# Nanobody variants against a bacterial phosphotyrosine phosphatase domain

The nanobody covered one helix of a bacterial phosphotyrosine protein phosphatase I domain-containing protein, along with the adjoining loops. This surface mixed aliphatic side chains with charged ones, most of them acidic.

Target sequence: MTNLLFICSRNQWRSPTAEMIWRRRPGFAARSAGTSPNARKPVSPADIRWADVILVMERKHQQRLLAQFARLLEHKRLHVLDIPDDYHYMDPELVLILEAAVAPHLAQEP

Starting nanobody: AVQLQASGGGFVQPGGSLRLSCAASGFTSRPIATGWFRQAPGKEREFVSAIDVVFGRTYYADSVKGRFTISRDNSKNTVYLQMNSLRAEDTATYYCAAVQKDSETGRFKIYWGQGTQVTVSS

Computed backbone of the complex, before any changes:
Amino acid sequence: MTNLLFICSRNQWRSPTAEMIWRRRPGFAARSAGTSPNARKPVSPADIRWADVILVMERKHQQRLLAQFARLLEHKRLHVLDIPDDYHYMDPELVLILEAAVAPHLAQEP
Amino acid sequence: AVQLQASGGGFVQPGGSLRLSCAASGFTSRPIATGWFRQAPGKEREFVSAIDVVFGRTYYADSVKGRFTISRDNSKNTVYLQMNSLRAEDTATYYCAAVQKDSETGRFKIYWGQGTQVTVSS
């Protein structure tokens, strides 16, 4: 079981779409959260501890997480997907882009 | 020029099968993922299936899971969608799409193929 945490700003479209995709896949558990204090689910220290891999939509999300949770992130796998805020929840194009962007980070093994 | 050619559509009775093909050309490297989408008249385009080229992992919409199978022929740079147990609600124009990442900008780009019609009717 690999615990995936998907992060965007408000947790309305990009990260909930990614969560929906991966929580239905055997071998994965998925959560999503936002970096904004006004997000639907603001990211918590518990989310970060739970995650095996953290996947953020943009570099600014990585910067925000590091500013707030630097010690918790010190040894965490964190990847920036570079997916812009151009999509609504479950947009078909977003689904295909998420498949393409996330897969390389899940198959890399020591 | 980048081209995606979708083929294999047609007319079939309920319970029948069809195999769609998506041949890719003009890419400087293989797409990261290739997928199938469909659009019925008056409806929005919806996701059907995808396969990533790196690890061969497959993904399916709930409405087709167990009936459709996506696969890839590495030697021909072609992706297939085997559609079994077809139903009237599967009637749509089917499109293939491929994703690449621009190495300089880091942005994802989606390339769309022309549609192929699938009609499931008695």
């Amino acid at each position: 079981m690999t615990n995936l945490l998907f992060i965007c700003s408000r947790n309305q479209w990009r990260s909930p779409t990614a969560e929906m995709i991966w929580r239905r896949r055997p071998g994965f558990a998925a959560r999503s959260a936002g970096t904004s204090p006004n997000a639907r689910k603001p990211v918590s220290p518990a989310d970060i501890r739970w995650a095996d891999v953290i996947l953020v939509m943009e570099r600014k999300h990585q910067q925000r997480l590091l500013a707030q949770f630097a010690r918790l992130l010190e040894h965490k796998r964190l990847h920036v997907l570079d997916i812009p805020d151009d999509y609504h929840y479950m947009d078909p194009e977003l689904v295909l882009i998420l498949e393409a962007a996330v897969a390389p980070h899940l198959a890399q093994e020591p | 020029a980048v081209q995606l050619q979708a083929s294999g559509g047609g007319f079939v009775q309920p319970g029948g099968s069809l195999r769609l093909s998506c041949a890719a050309s003009g890419f400087t490297s293989r797409p990261i993922a290739t997928g199938w989408f469909r659009q019925a008249p008056g409806k929005e385009r919806e996701f059907v299936s995808a396969i990533d080229v790196v690890f061969g992992r497959t993904y399916y919409a709930d409405s087709v899971k167990g009936r459709f199978t996506i696969s890839r022929d590495n030697s021909k740079n072609t992706v297939y969608l085997q559609m079994n147990s077809l139903r009237a609600e599967d009637t749509a124009t089917y499109y293939c799409a491929a994703v690449q990442k621009d190495s300089e900008t880091g942005r994802f780009k989606i390339y769309w193929g022309q549609g192929t019609q699938v009609t499931v009717s008695s």

Numbering runs sequentially along each chain and follows no antibody scheme. The target helix presented Leu96, Ile97, Ala100 and Ala103, bordered by Glu93 and Glu99, with Asp82 in a nearby loop. All structures, gains, losses and ties described here were computed rather than measured.

## Trial 1: F55N

For F55N, the model expected binding to fall. In the binder's CDR2, Phe55 had rested against target Ala103, Pro104 and Ala107. With asparagine, the complex could not be modelled reliably, perhaps because a small amide covered this nonpolar patch poorly.

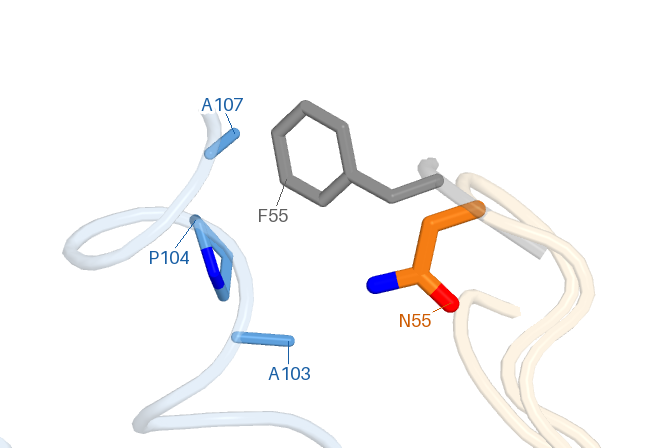
F55N beside target Ala103, Pro104 and Ala107, with the old side chain gray, the new one orange and target residues blue. Dashes in these pictures mark polar contacts in a single prediction; the text goes by what most predictions agree on, which may be fewer bonds.

## Trial 2: F55W/K101N

Carrying F55W/K101N, the nanobody was predicted to be a weaker binder than the start. Tryptophan enlarged the CDR2 ring, while asparagine removed the CDR3 charge that had paired with target Asp82. No dependable placement emerged, and either change could have been responsible.

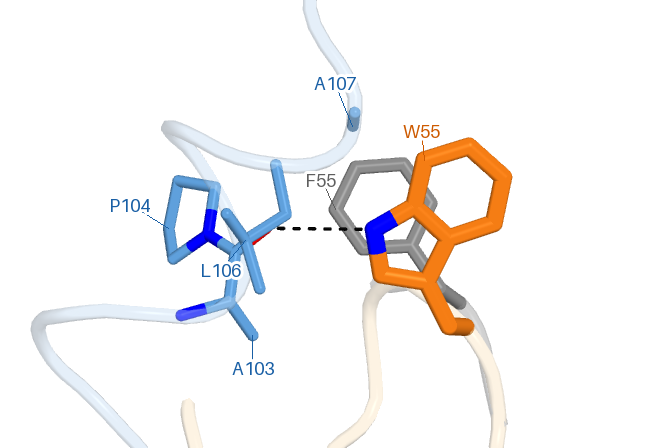
F55W beside target Ala103, Pro104, Leu106 and Ala107.

## Trial 3: R30I/F55L

R30I/F55L pushed predicted binding essentially nowhere. Binder position 30, in CDR1, had no lasting target contact with either residue. Leu55 still met target Ala103 and Ala107, and binder Val54 picked up target Pro104, which may have compensated for the missing ring. Neither change was kept.

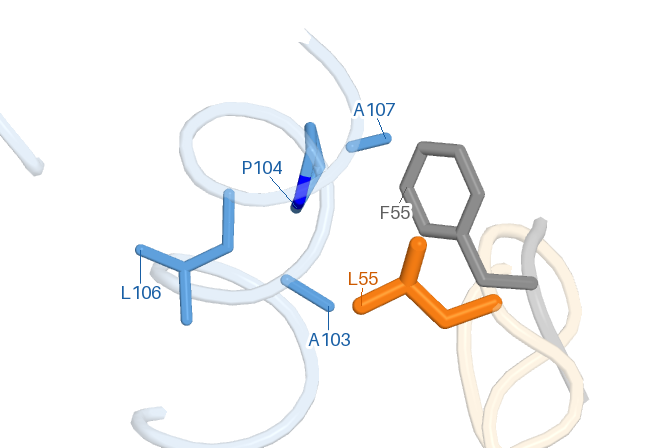
F55L with target Ala103, Pro104, Leu106 and Ala107.

## Trial 4: F55D

The F55D change seemed to hurt in the model. Aspartate put a charge where the binder's ring had covered the nonpolar end of the target helix, and the placement became uncertain. The cost of stripping water from a carboxylate was a plausible reason.

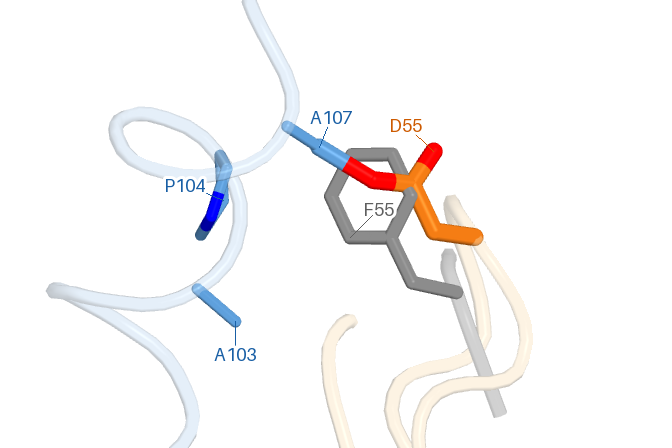
F55D near target Ala103, Pro104 and Ala107.

## Trial 5: F55E/F108A

Given F55E/F108A, computed binding dropped. Besides charging position 55, the pair removed a CDR3 ring that had lain against target Ile83, Ile97 and Ala101. No clear bound arrangement remained, and the cost could not be divided between the two sites.

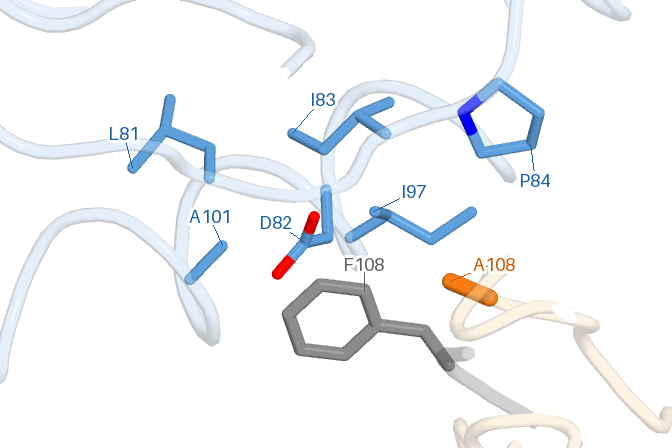
F108A among target Leu81 to Pro84, Ile97 and Ala101.

## Trial 6: V99Y

For V99Y, binding was expected to fall. Val99, in the binder's CDR3, had sat against target Leu96 and Ala100 at the middle of the helix. Tyrosine left the docking unresolved, suggesting too little room for a ring.

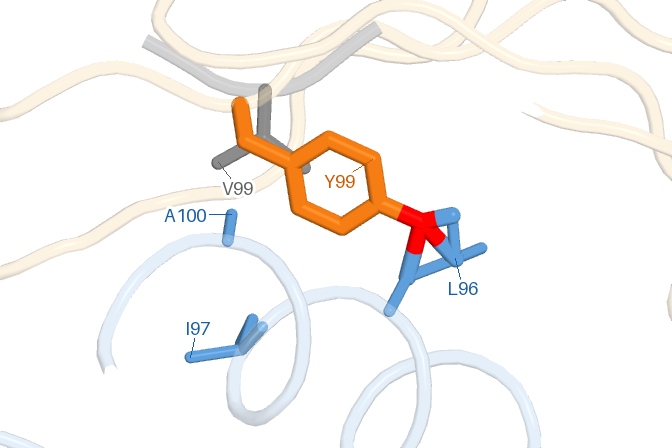
V99Y facing target Leu96, Ile97 and Ala100.

## Trial 7: A97W/F108T

With A97W/F108T, the nanobody was modelled as a weaker binder than the start. Binder Ala97 had only grazed target Leu96, whereas Phe108 had spanned the target's helix and loop. The variant found no convincing fit, which could have reflected crowding by tryptophan, lost coverage with threonine, or both.

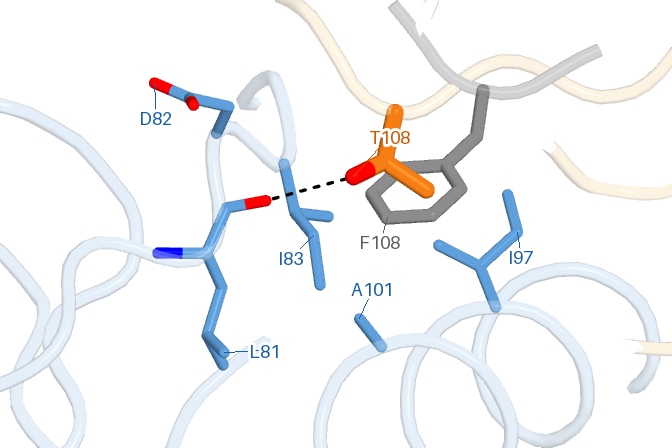
F108T near target Leu81 to Ile83, Ile97 and Ala101.

## Trial 8: V99W

V99W pushed computed binding downward. Like tyrosine, tryptophan replaced the binder's compact contact with target Leu96 and Ala100 and gave no trustworthy complex. The two results together pointed to a size limit at this position.

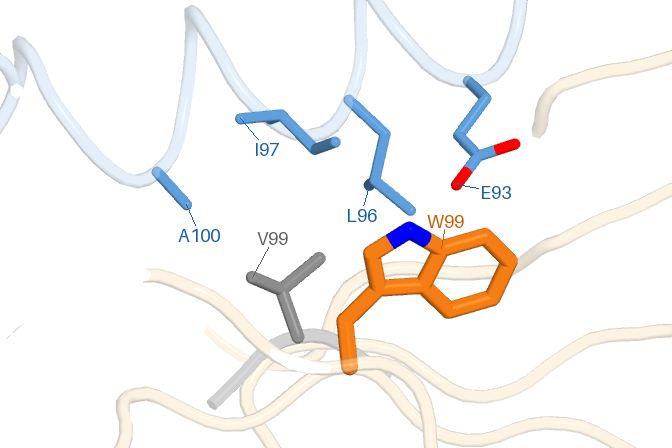
V99W facing target Glu93, Leu96, Ile97 and Ala100.

## Trial 9: T34S

The T34S change seemed to do nothing to predicted binding. Threonine and serine at this CDR1 position both just brushed target Leu96, so the lost methyl group apparently mattered little. Threonine was retained.

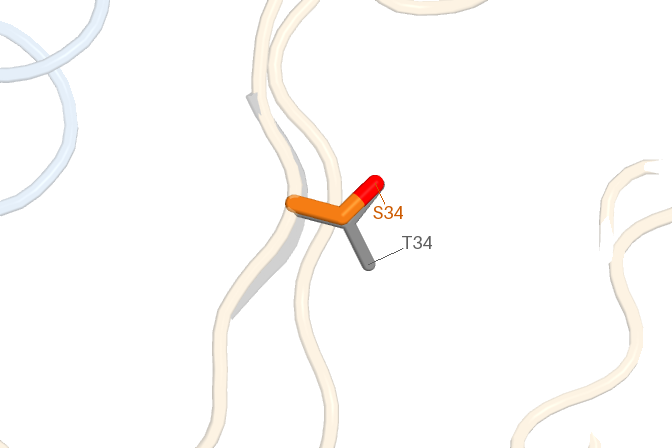
T34S, with no target residue close enough to be drawn.

## Trial 10: R57N/I110M

Given R57N/I110M, modelled binding stayed about level. Binder Arg57 had skimmed target Phe28 and Leu106, while asparagine made no persistent contact. In CDR3, methionine kept isoleucine's contacts with target Glu93 and Ile97 and also reached Leu96. The pair brought no net benefit and was not kept.

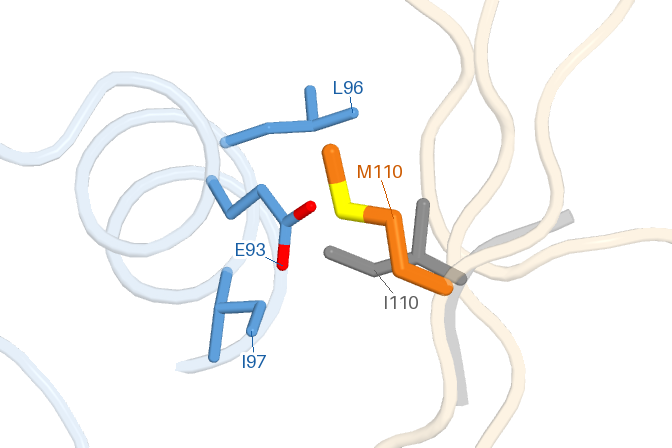
I110M against target Glu93, Leu96 and Ile97.

## Trial 11: F108I

For F108I, the model expected weaker binding. Isoleucine kept the binder position hydrophobic, yet the complex became uncertain. A shorter, branched side chain probably could not replace the ring between target Ile83, Ile97 and Ala101. The start remained the best design so far.

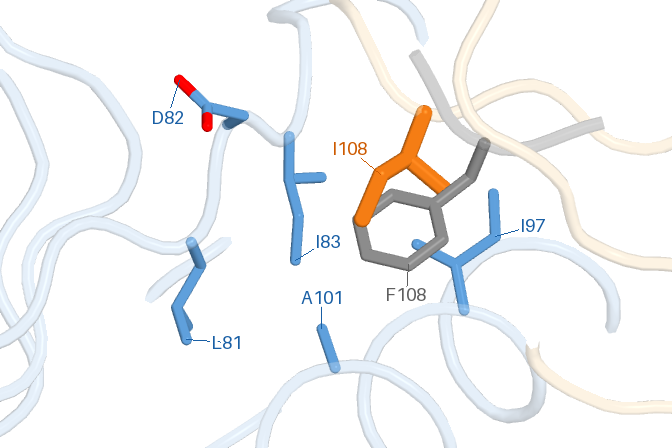
F108I near target Leu81 to Ile83, Ile97 and Ala101.

## Trial 12: I32P

Carrying I32P, the nanobody was predicted to be a far stronger binder, and it became the best design so far. Both residues at this CDR1 position touched target Ala100, so the local contact did not explain the gain. Proline restricts the backbone and may have reseated the binder.

Elsewhere, binder Ala33 reached target Glu99 and binder Phe47 reached target Pro92, while binder Asp52 came near the like charge of Glu99. Binder Tyr59 left Glu99, and Phe55 lost target Ala103 and Pro104.

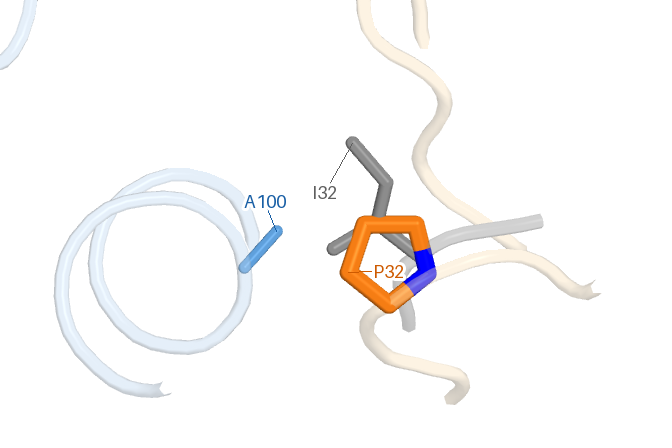
I32P beside target Ala100.

## Trial 13: F55N

Added to I32P, F55N pushed predicted binding upward and was carried forward. Binder Phe55 had by then touched only target Ala107. Asparagine kept that contact and hydrogen-bonded to the backbone of target Ala103. Binder Arg57 also met target Trp22 and Arg25, and the backbone of binder Thr58 hydrogen-bonded to Arg25.

Binder Asp52 no longer lay close to target Glu99, although binder Val54 lost target Pro104 and binder Arg107 lost its salt bridge to target Asp86. The reversal from trial 1 suggested that, with Pro32 present, the ring had less to contribute.

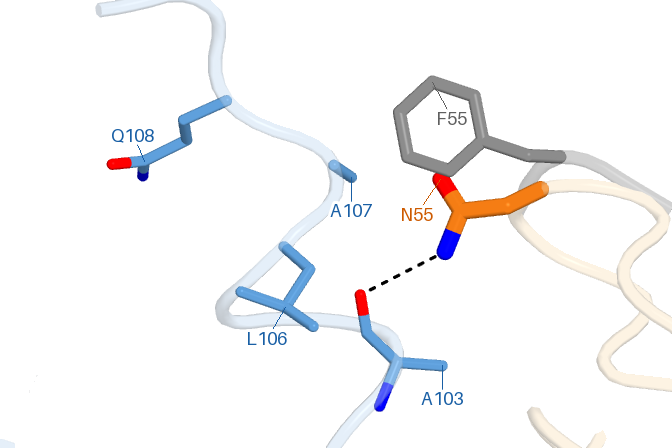
F55N with target Ala103, Leu106, Ala107 and Gln108.

## Trial 14: I110R

The I110R change seemed to hurt badly in the prediction. Binder Ile110 had leaned on target Glu93 and Ile97, and arginine left no reliable complex. Although the glutamate offered an opposite charge, the site apparently suited nonpolar chains such as isoleucine or methionine.

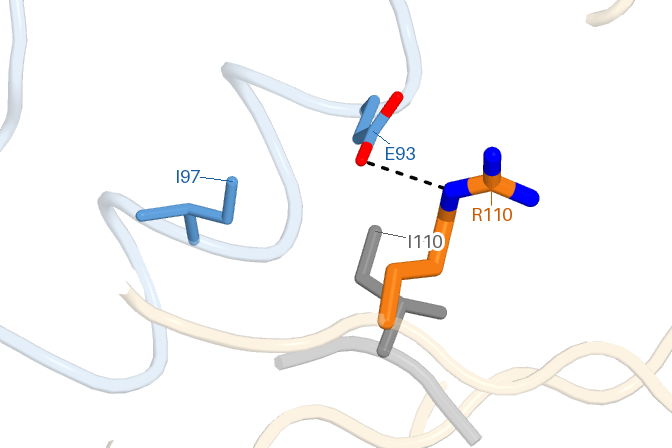
I110R beside target Glu93 and Ile97.

## Trial 15: D52T/V54T

Given D52T/V54T, computed binding rose, and both changes joined the best design so far. Binder position 52 shifted its contact from target Ala103 to Glu99, while Thr54 kept valine's contact with Ala103 and added Pro104. Binder Tyr59 now lay against Glu99 and hydrogen-bonded to it.

Removing an acid may have eased CDR2's approach to that glutamate, but neither change was tested alone. The gain came despite binder Arg57 nearing the like charge of target Arg25, and despite binder Ala33, Phe37 and Phe47 losing target Glu99, Leu96 and Val95, respectively.

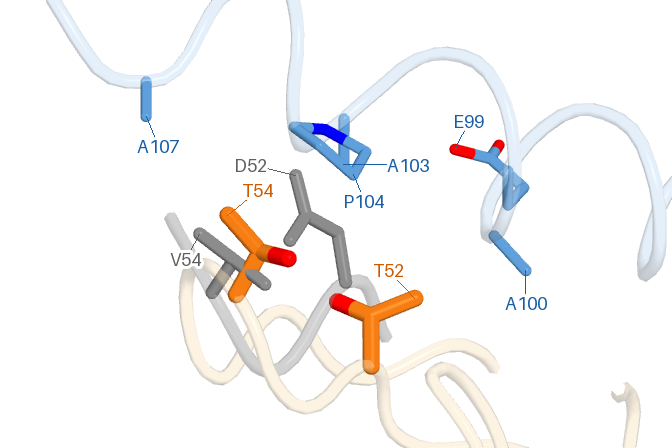
D52T/V54T along target Glu99, Ala100, Ala103, Pro104 and Ala107.

## Trial 16: A50V/T52R

For A50V/T52R, the model expected binding to fall sharply. Binder Ala50 had touched target Leu96, and Thr52 had touched target Glu99. With both enlarged, the nanobody could not be placed with confidence. Crowding at either site may have outweighed any attraction between arginine and glutamate.

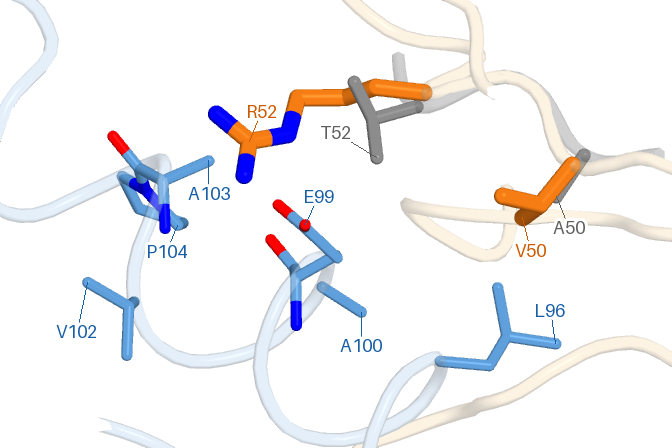
A50V/T52R laid onto the earlier design's pose, near target Leu96, Glu99, Ala100 and Ala103.

## Trial 17: P32E

Carrying P32E, the nanobody was predicted to bind far more weakly than the best design so far. Glutamate still touched target Ala100. Binder Phe37 traded target Glu93 for Leu96, Phe47 regained target Val95, and Tyr59 replaced Arg57 against target Arg25. These shifts did not clearly explain so large a loss. Losing proline's rigidity or adding an acid near an acidic surface could have contributed.

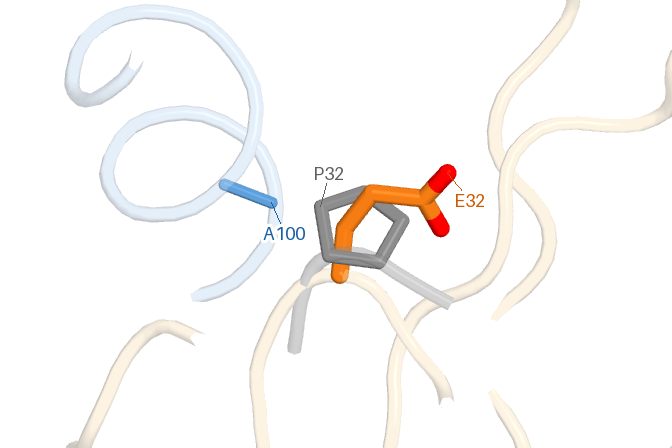
P32E beside target Ala100.

## Trial 18: F108L

The F108L change seemed to hurt modelled binding severely. Binder Leu108 kept the backbone-to-backbone hydrogen bond with target Asp82 and the contacts with Ile97 and Ala101, but missed Leu81, which phenylalanine had reached. As with isoleucine, the ring's reach and flat shape appeared hard to replace.

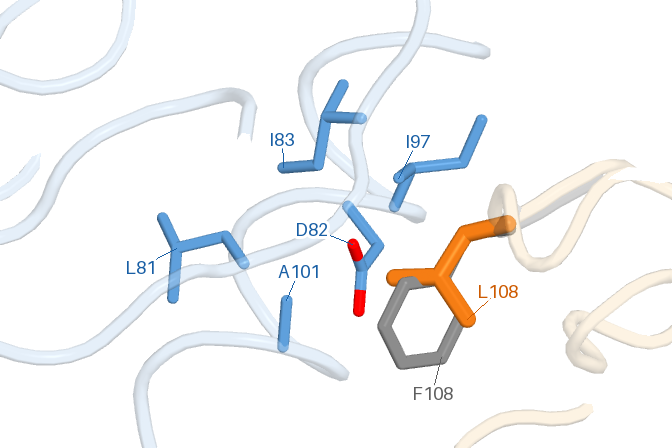
F108L among target Leu81 to Ile83, Ile97 and Ala101.

## The best design and what this target wants

The best design overall came from trial 15. It carried I32P/D52T/V54T/F55N and was predicted to bind far better than the start.

Final nanobody: AVQLQASGGGFVQPGGSLRLSCAASGFTSRPPATGWFRQAPGKEREFVSAITVTNGRTYYADSVKGRFTISRDNSKNTVYLQMNSLRAEDTATYYCAAVQKDSETGRFKIYWGQGTQVTVSS

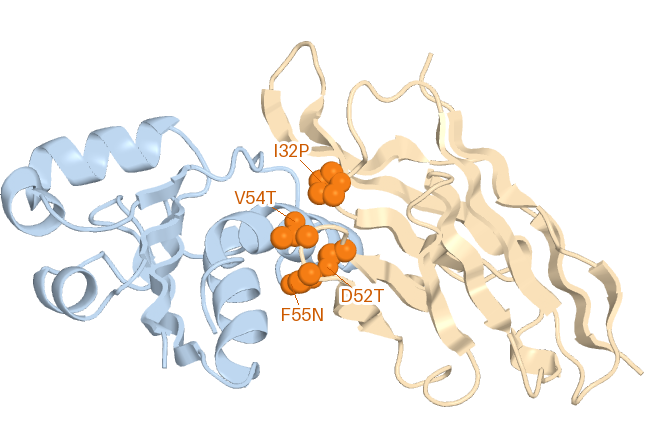
The final complex, with the target pale blue, the binder pale orange and the side chains that differ from the start as orange spheres.

The predictions favored a closely fitted hydrophobic core in the binder's CDR3. Phe108 spanned target Leu81, Ile97 and Ala101, and every variant that replaced it fared worse. Compact Val99 covered target Leu96, Ile97 and Ala100, while position 110 suited isoleucine and tolerated methionine in a paired change. Around this core, binder Arg45, Lys101 and Arg107 formed salt bridges with target Glu93, Asp82 and Glu58, respectively, though none was tested alone.

In CDR1, the predictions strongly favored proline at position 32, opposite target Ala100. In CDR2, they favored small, uncharged residues along the helix, namely Ala50 and the Thr52 and Thr54 pair, with Tyr59 hydrogen-bonding to target Glu99. Binder position 55 depended on context: phenylalanine or leucine suited the Ile32 designs, and asparagine did better than phenylalanine with Pro32, although its hydrogen bond was not among the final contacts.

On the binder, the predictions argued against aromatic bulk at 99, smaller side chains at 108, arginine at 110, glutamate at 32, aspartate at 55 in the starting context, and enlarging 50 and 52 together. Despite the target's acidity, both variants that brought a new arginine to its helix were predicted to bind far more weakly.